# Side-chain chemistry of a minibinder against a Dictyoglomus MIP18 family-like protein

A protein surface that mixes exposed hydrocarbon with acids and amides poses two chemical problems at once. A binder has to cover the nonpolar groups closely enough to displace water, while leaving each polar group either solvated or paired with a suitable partner. The site considered here, on the MIP18 family-like domain-containing protein from Dictyoglomus, is such a surface, assembled from both loops and helices.

Target sequence: MNLKEAIENKLKEIIDPEVGLDLVTLNTIDKLEVDNDGNVKIVFRPTTPFCPLGIQLALSIKKAVKEIEGVKNVDIEVVDFIFAEQANELLKNQ

Starting minibinder, 79 residues: NPHSNYRLMAVFDIEGWRFELRQDEDGISFLVGFDPRGRERMEMYLYQLFPEDEELTAEQINFLRRMAENSRRHYLLQQ

A model of the two together, with the target as the first chain:
């Protein structure tokens, strides 16, 4: 199993508690790119553009993916979300 | 009423709207927004974005104020 597949499997373990489904099934992961050095880019689109839960989910994604062996850096961009600026600020400090 | 048992942590006045940062008995923070006529229009749980300590930094207050501003703007666009 390559690193990208390991990350995809990890994302399937993260449940949106408001819907009860994982982030991959909900189609909230618009982009997942992994380079040869373990740098990861994720574009996250929350299901509900106005709920602060999207911030906590974004933080959970970064934490979970950073724990995977072989991952060096994780860059998460949150899109179509009214709190995207706030989420990005907290993600930079994580 | 779960809202009757809360601590008022901060108040934001934004273009005639009043937002209250409240903390319930379990330590969960939430924002409540009142329109210019004093009617509650929104309530948002913050999912423990900041520590449960009662003291917020000026930076954290500004962060929450910007969240309240975005929420007001979003609400008005749906009218």

Each mutant is made from the running best and compared with it, and its edits are carried forward only if it ranks higher. Every structure, gain, loss and neutral result described here is computed rather than measured.

## 1. R66Q

R66Q, in the binder's helix, is predicted to weaken binding greatly. Arg66 forms a salt bridge with the target's Glu89, whereas the glutamine mutant has no reliable bound arrangement. Glutamine is shorter and uncharged, so the loss probably reflects a need for arginine's reach, its positive charge, or both.

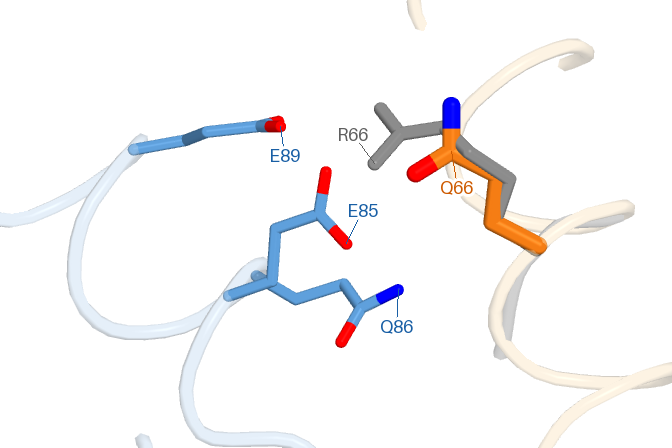
R66Q laid onto the earlier pose, with the old side chain in gray, the new one in orange and target residues Glu85, Gln86 and Glu89 in blue. Throughout, dashed lines are the polar contacts of just the one model drawn; the text goes by what most predictions agree on, which may be fewer bonds.

## 2. M67V

Predicted affinity decreases sharply with M67V, at the next helical position. The binder's Met67 lies against the target's Pro52, Ile55, Phe83 and Gln86, bridging two separate stretches of that chain. With valine, the binder cannot be placed with confidence. A short, branched side chain probably cannot span the space that flexible methionine fills.

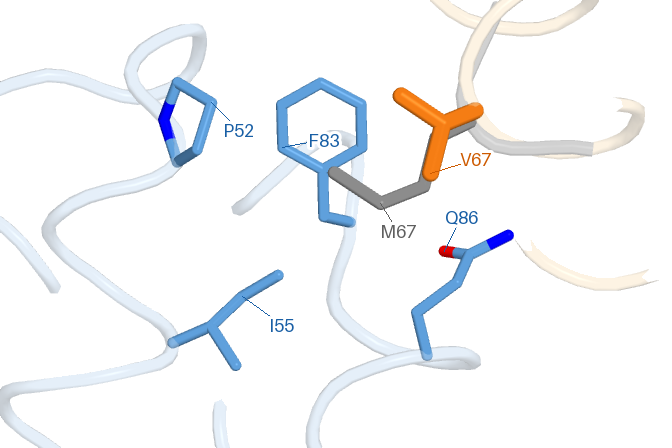
M67V superimposed on the earlier pose, with target residues Pro52, Ile55, Phe83 and Gln86.

## 3. N70G

The helix mutant N70G ranks far lower than the starting design. Asn70 rests on the target's Phe83 and hydrogen bonds to its Gln86 and the backbone of its Ile82. Glycine leaves no well-defined complex. Removing the side chain takes away both packing and polar groups, and may also loosen the helix.

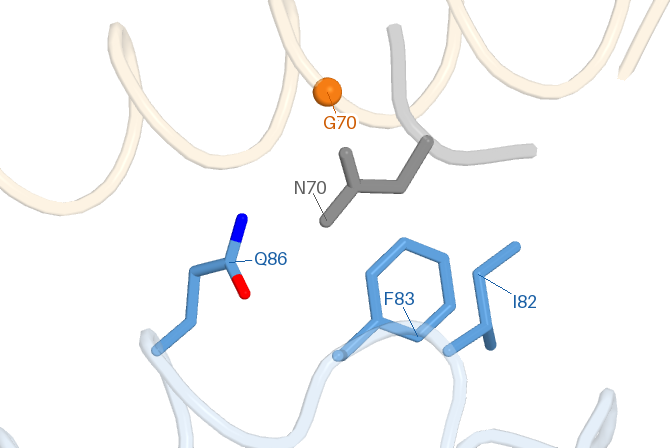
N70G beside target residues Ile82, Phe83 and Gln86.

## 4. Y45L+S71I

Predicted binding is reduced by Y45L+S71I. Tyr45, on the binder's fourth strand, only grazes the target's Pro52, and Ser71, on its helix, just reaches the target's Ile82 and Phe83. The double mutant nevertheless has no dependable pose. Such light contacts do not explain the result, and neither edit can be blamed separately. The starting design remains the running best.

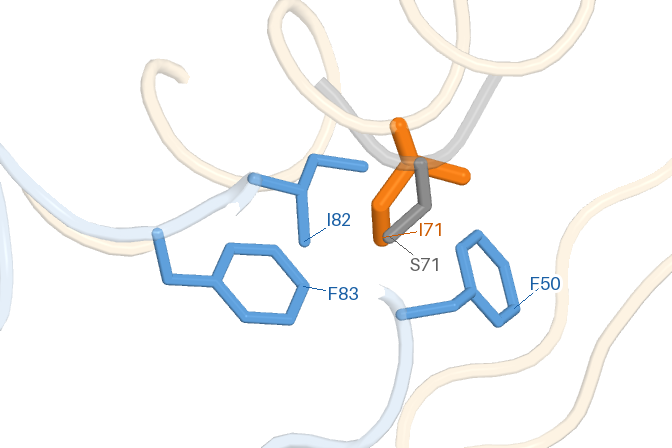
S71I with target residues Phe50, Ile82 and Phe83.

## 5. H74Y

H74Y is predicted to strengthen binding. His74, farther along the binder's helix, packs only against the target's Ile82. Tyrosine keeps that contact and extends to Pro49 and Phe50 on a second target loop. Its larger ring plausibly covers more nonpolar surface, and both proline and phenylalanine are good partners for an aromatic face. This mutant becomes the running best.

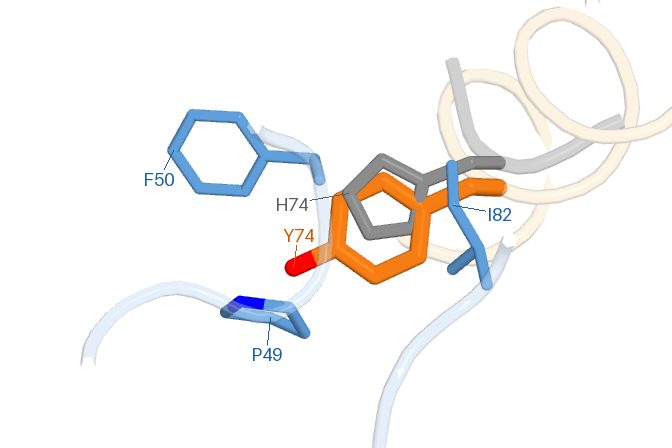
H74Y with target residues Pro49, Phe50 and Ile82.

## 6. I61L+N70S

With I61L+N70S, both in the helix, predicted affinity increases. Binder position 61 has no lasting contact with the target before or after. In the running best, Asn70 lies on the target's Phe83 and hydrogen bonds to the backbone of Ile82; serine retains Phe83 and bonds to Gln86 instead.

Elsewhere, the binder's Tyr47 gains contact with the target's Cys51, and its Arg66 gains a backbone hydrogen bond with the target's Gln86. A more compact residue at 70 may let the helix settle differently, although the two edits cannot be separated here. Both are carried forward.

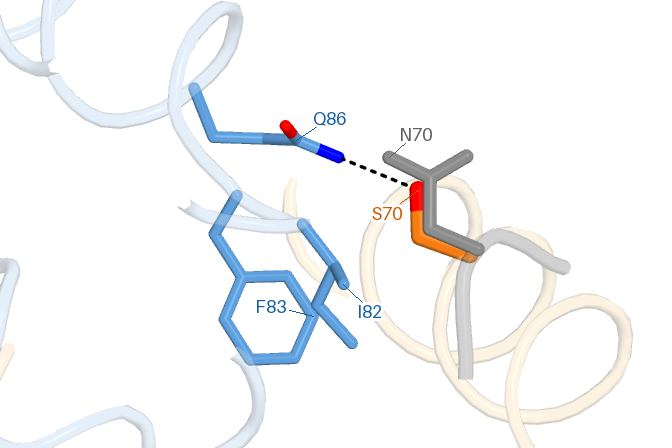
N70S with target residues Ile82, Phe83 and Gln86.

## 7. F63N

F63N is predicted to diminish binding severely. From the binder's helix, Phe63 lies against Gln86 and Leu90 on a target helix. The mutant adopts a different pose, in which Asn63 touches the target's Ile82 and Phe83 and hydrogen bonds to the Ile82 backbone. The phenyl ring seems to help hold the helices in register, and a new hydrogen bond in a rearranged complex need not mean a better interface.

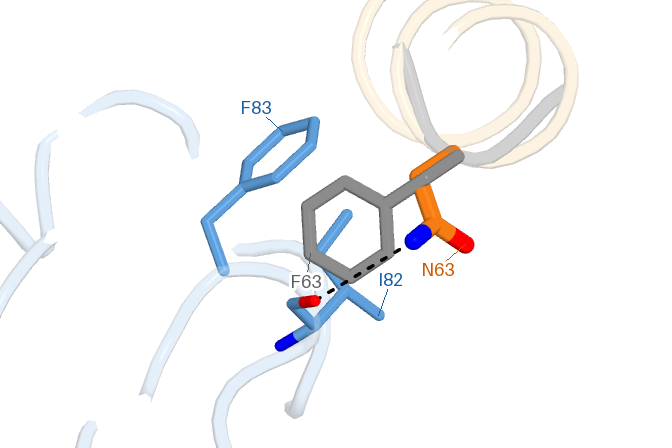
F63N with the old binder laid onto the new pose, beside target residues Ile82 and Phe83.

## 8. Y47V

Predicted binding is greatly reduced by Y47V, in a binder loop. Tyr47 hydrogen bonds to the target's Glu18, packs against Glu18, Cys51, Pro52 and Leu53, and shares a backbone hydrogen bond with Gln56. No convincing complex emerges with valine. Tyrosine probably suits this mixed patch because it offers a broad ring for the nonpolar groups and a hydroxyl for the acid, and valine has neither.

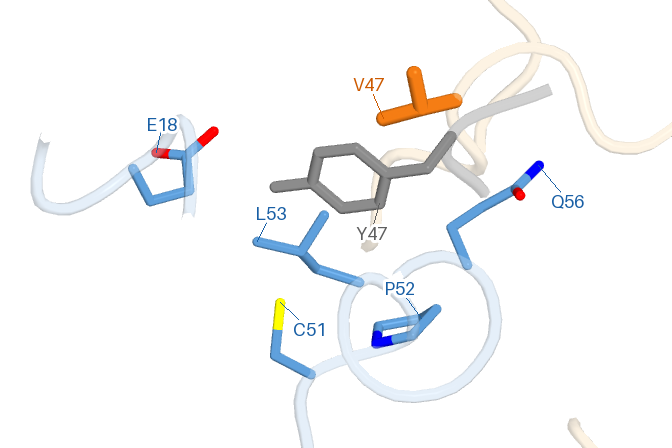
Y47V placed on the earlier pose, with target residues Glu18, Cys51, Pro52, Leu53 and Gln56.

## 9. S70Y

S70Y ranks far lower than the running best. The binder's Ser70 fits against the target's Phe83 while hydrogen bonding to Gln86, and tyrosine leaves the binding geometry uncertain. The likely cause is crowding, since an aromatic ring needs much more room than either serine or asparagine.

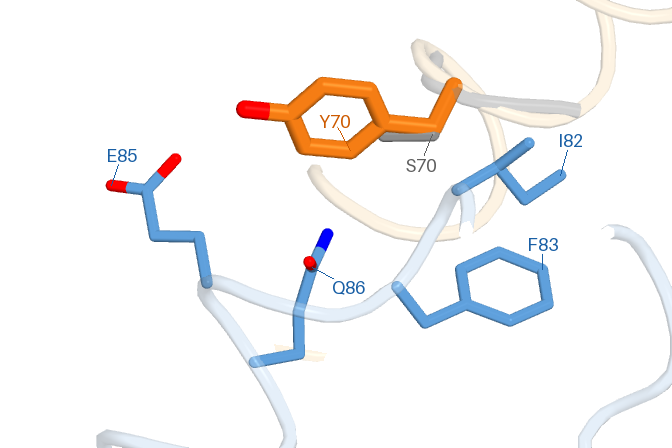
S70Y overlaid on the earlier pose, with target residues Ile82, Phe83, Glu85 and Gln86.

## 10. M44P+S71A

Together, M44P+S71A are predicted to weaken binding. Met44, on the binder's fourth strand, covers the target's Pro52 and Phe83, whereas proline only brushes Pro52. On the helix, Ala71 packs against the target's Ile82 and Phe83, which serine scarcely reaches.

The binder's Tyr45 and Tyr75 gain contacts with the target's Pro52 and Phe50, respectively, and its Arg73 forms a salt bridge with the target's Glu85. However, the binder's Tyr47 loses its hydrogen bond to Glu18 and its packing against Cys51 and Pro52. The losses at 44 and 47 appear to outweigh the gains, though each edit's share is unresolved. Neither is kept.

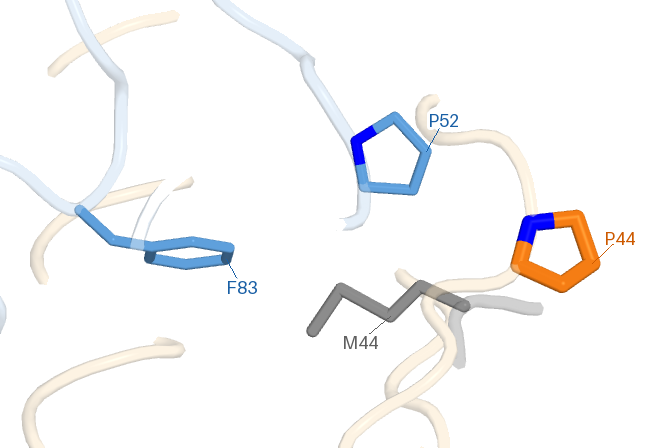
M44P with target residues Pro52 and Phe83.

## 11. S70V

S70V is predicted to boost binding. Valine gives up serine's hydrogen bond to the target's Gln86 but packs against Ile82 as well as Phe83. The binder's Leu46 also comes to rest on the target's Pro52, while its Arg66 loses the backbone hydrogen bond with Gln86. Beside two hydrophobic target residues, a compact nonpolar side chain seems worth more than these polar links. Val70 joins Leu61 and Tyr74 in the running best.

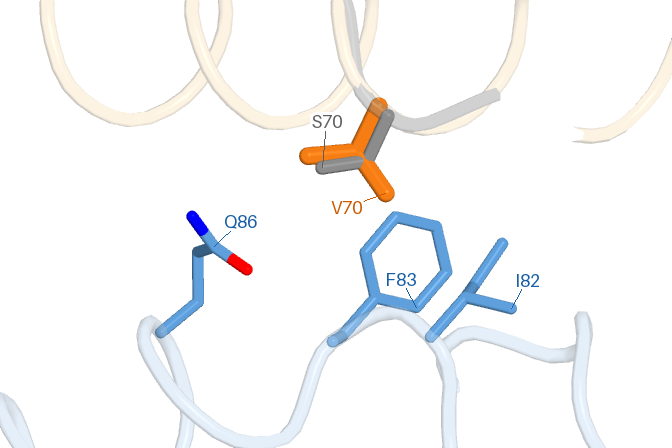
S70V beside target residues Ile82, Phe83 and Gln86.

## 12. Y45I

Predicted affinity decreases steeply with Y45I. The binder's Tyr45 makes only glancing contact with the target's Pro52, yet the isoleucine mutant cannot be positioned reliably, so direct contacts do not account for the loss. Since the mutant containing Y45L also ranks lower, the ring may support the binder's own fold or the adjoining loop.

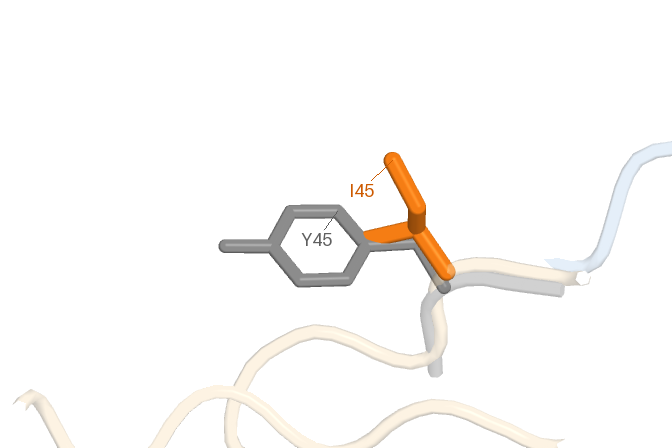
Y45I laid onto the earlier pose, with no target residue near enough to be drawn.

## 13. L46M+V70S

L46M+V70S is predicted to diminish binding markedly. In the running best, loop residue Leu46 touches the target's Pro52, and Val70 touches its Ile82 and Phe83. The double mutant has no settled pose. Returning to serine undoes the gain from valine, but mutant 6 also carries Ser70 and forms a defined complex. Because the two mutants differ only at 46, methionine there appears to add a penalty of its own, perhaps through its greater flexibility.

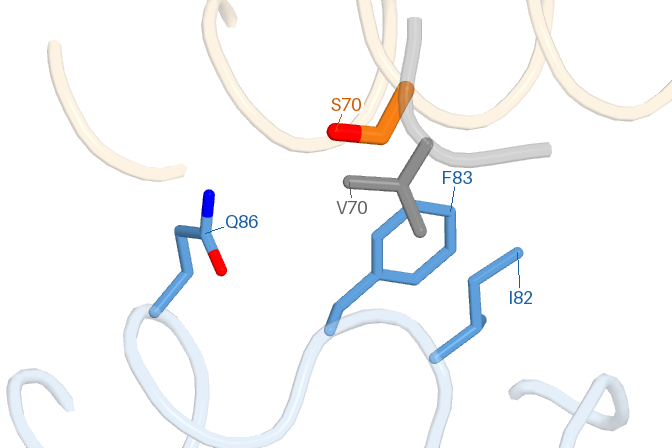
V70S with target residues Ile82, Phe83 and Gln86.

## 14. M44I

The M44I mutant ranks much lower. The binder's Met44 reaches both Pro52 and Phe83 of the target, and isoleucine yields no trustworthy arrangement of the two proteins. These side chains are similar in size and both hydrophobic, which points to shape. Isoleucine branches next to the backbone and probably lacks the required reach.

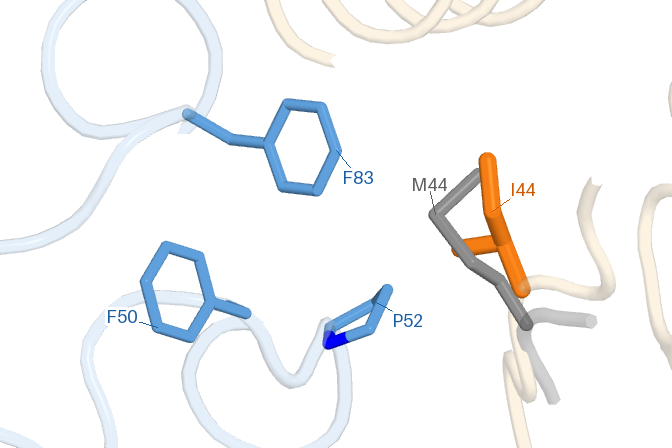
M44I with target residues Phe50, Pro52 and Phe83.

## 15. M44V+Y74L

With M44V+Y74L, predicted binding is sharply reduced. The edits replace the methionine that meets the target's Pro52 and Phe83 and the tyrosine that now meets its Phe50 and Ile82, and the binder's placement becomes uncertain. Valine may share isoleucine's shortcoming at 44, and leucine lacks a flat aromatic face, but the pair does not reveal what Y74L would do alone.

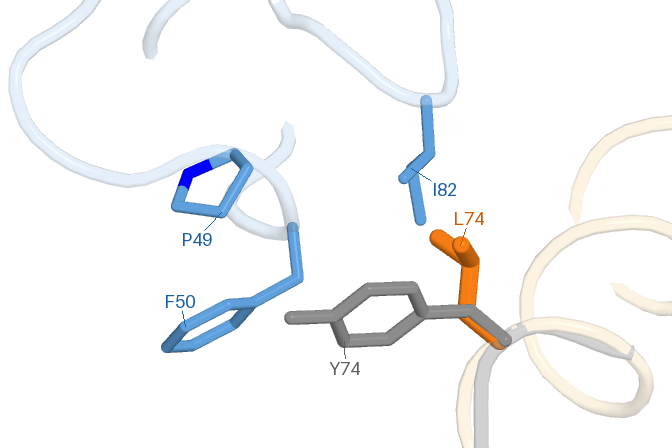
Y74L superimposed on the earlier pose, with target residues Pro49, Phe50 and Ile82.

## 16. V70L

V70L is predicted to weaken binding greatly. The binder's Val70 sits against the target's Ile82 and Phe83, whereas leucine, only one carbon larger, gives no credible pose. Taken with the glycine and tyrosine mutants, this suggests a small space that needs filling but is easily overfilled. Serine and asparagine, with its flat amide, are accommodated, while leucine's bulkier forked end apparently is not.

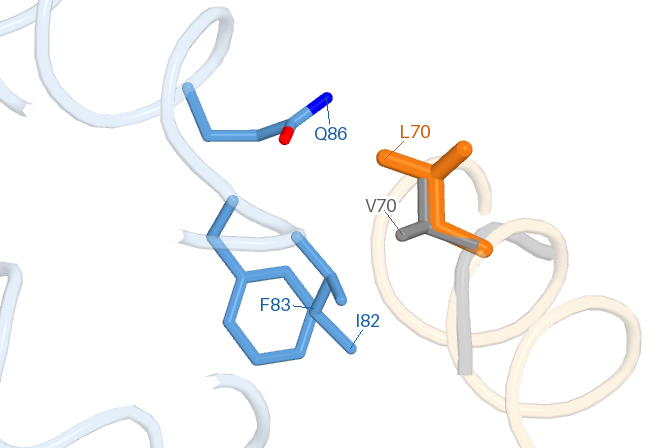
V70L placed on the earlier pose, with target residues Ile82, Phe83 and Gln86.

## 17. M44Q

M44Q brings a large decrease in predicted affinity. Glutamine approximates methionine's length and flexibility, yet the complex is no longer well defined. The binder's Met44 lies against the nonpolar rings of the target's Pro52 and Phe83, where an amide would probably shed water without finding hydrogen-bond partners. Position 44 thus seems to need nonpolar character as well as reach.

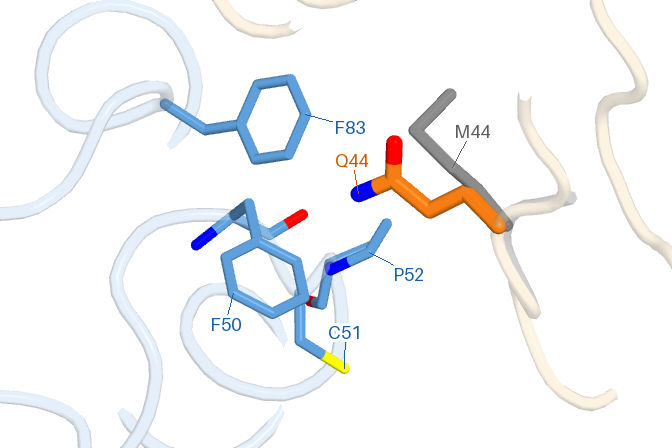
M44Q overlaid on the earlier pose, with target residues Phe50, Cys51, Pro52 and Phe83.

## 18. F63I

F63I ranks lower than the running best. Isoleucine touches the same target residues as phenylalanine now does: Gln86, Glu89 and Leu90. The binder's Glu59 gains a hydrogen bond to the target's Asn93 and its Met67 gains contact with Gln86, while its Tyr47 stops packing against Glu18. These exchanges do not clearly explain the decline. A broad ring may simply cover the target helix better than either isoleucine or asparagine.

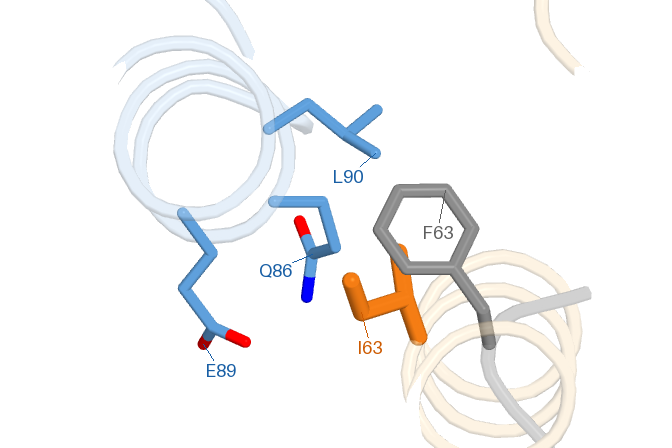
F63I with target residues Gln86, Glu89 and Leu90.

## 19. Q23E

Predicted binding is essentially unchanged by Q23E, on the binder's second strand. Neither glutamine nor glutamate makes persistent contact with the target, so the added negative charge presumably has little influence on the interface. The edit is not carried forward.

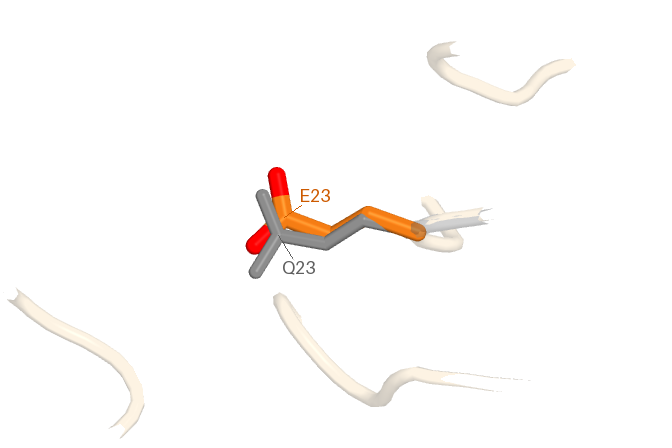
Q23E, with no target residue close enough to be shown.

## The final design and the preferences of the site

The best design overall is mutant 11, which carries I61L+N70V+H74Y relative to the start. It ranks far higher than the starting design, and its interface is predicted with confidence.

Final sequence: NPHSNYRLMAVFDIEGWRFELRQDEDGISFLVGFDPRGRERMEMYLYQLFPEDEELTAEQLNFLRRMAEVSRRYYLLQQ

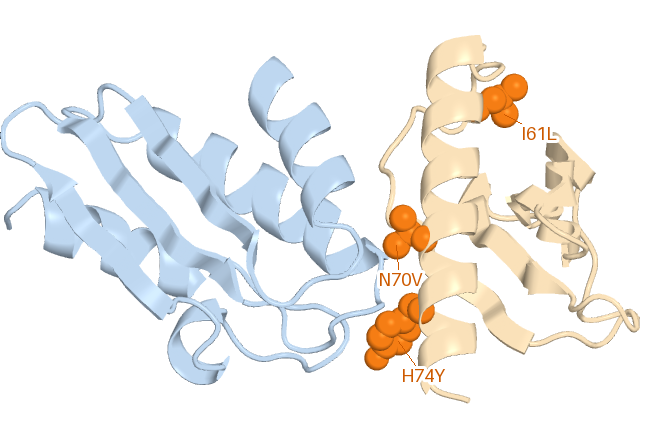
The whole final complex, with the target in pale blue, the binder in pale orange and the side chains that differ from the start as orange spheres.

The predictions favor a binder that covers the target's Pro52 and Phe83 with long, flexible, nonpolar side chains, supplied by Met44 and Met67. In the binder's loop, they favor Leu46 against Pro52 and tyrosine at 47, which combines broad packing with a hydrogen bond to the target's Glu18. The binder's Leu49 also touches the target's Ile55 and Gln56, although no mutant tests it.

Along the binder's helix, the preferred pattern is phenylalanine at 63 over the target's Gln86, Glu89 and Leu90, arginine at 66 paired with Glu89, compact valine at 70 against Ile82 and Phe83, and tyrosine at 74 spanning Phe50 and Ile82. The binder's Tyr45 appears worth retaining despite its slight contact, whereas Leu61 has no demonstrated benefit of its own.

The predictions disfavor branched or polar replacements at 44, shortening at 67, loss of the charge at 66, removal of the rings at 45, 47 and 63, and either glycine or a bulky residue at 70. Even exchanges between hydrophobic residues often reduce predicted binding, so this site appears to ask for a particular side-chain shape as much as for nonpolar surface.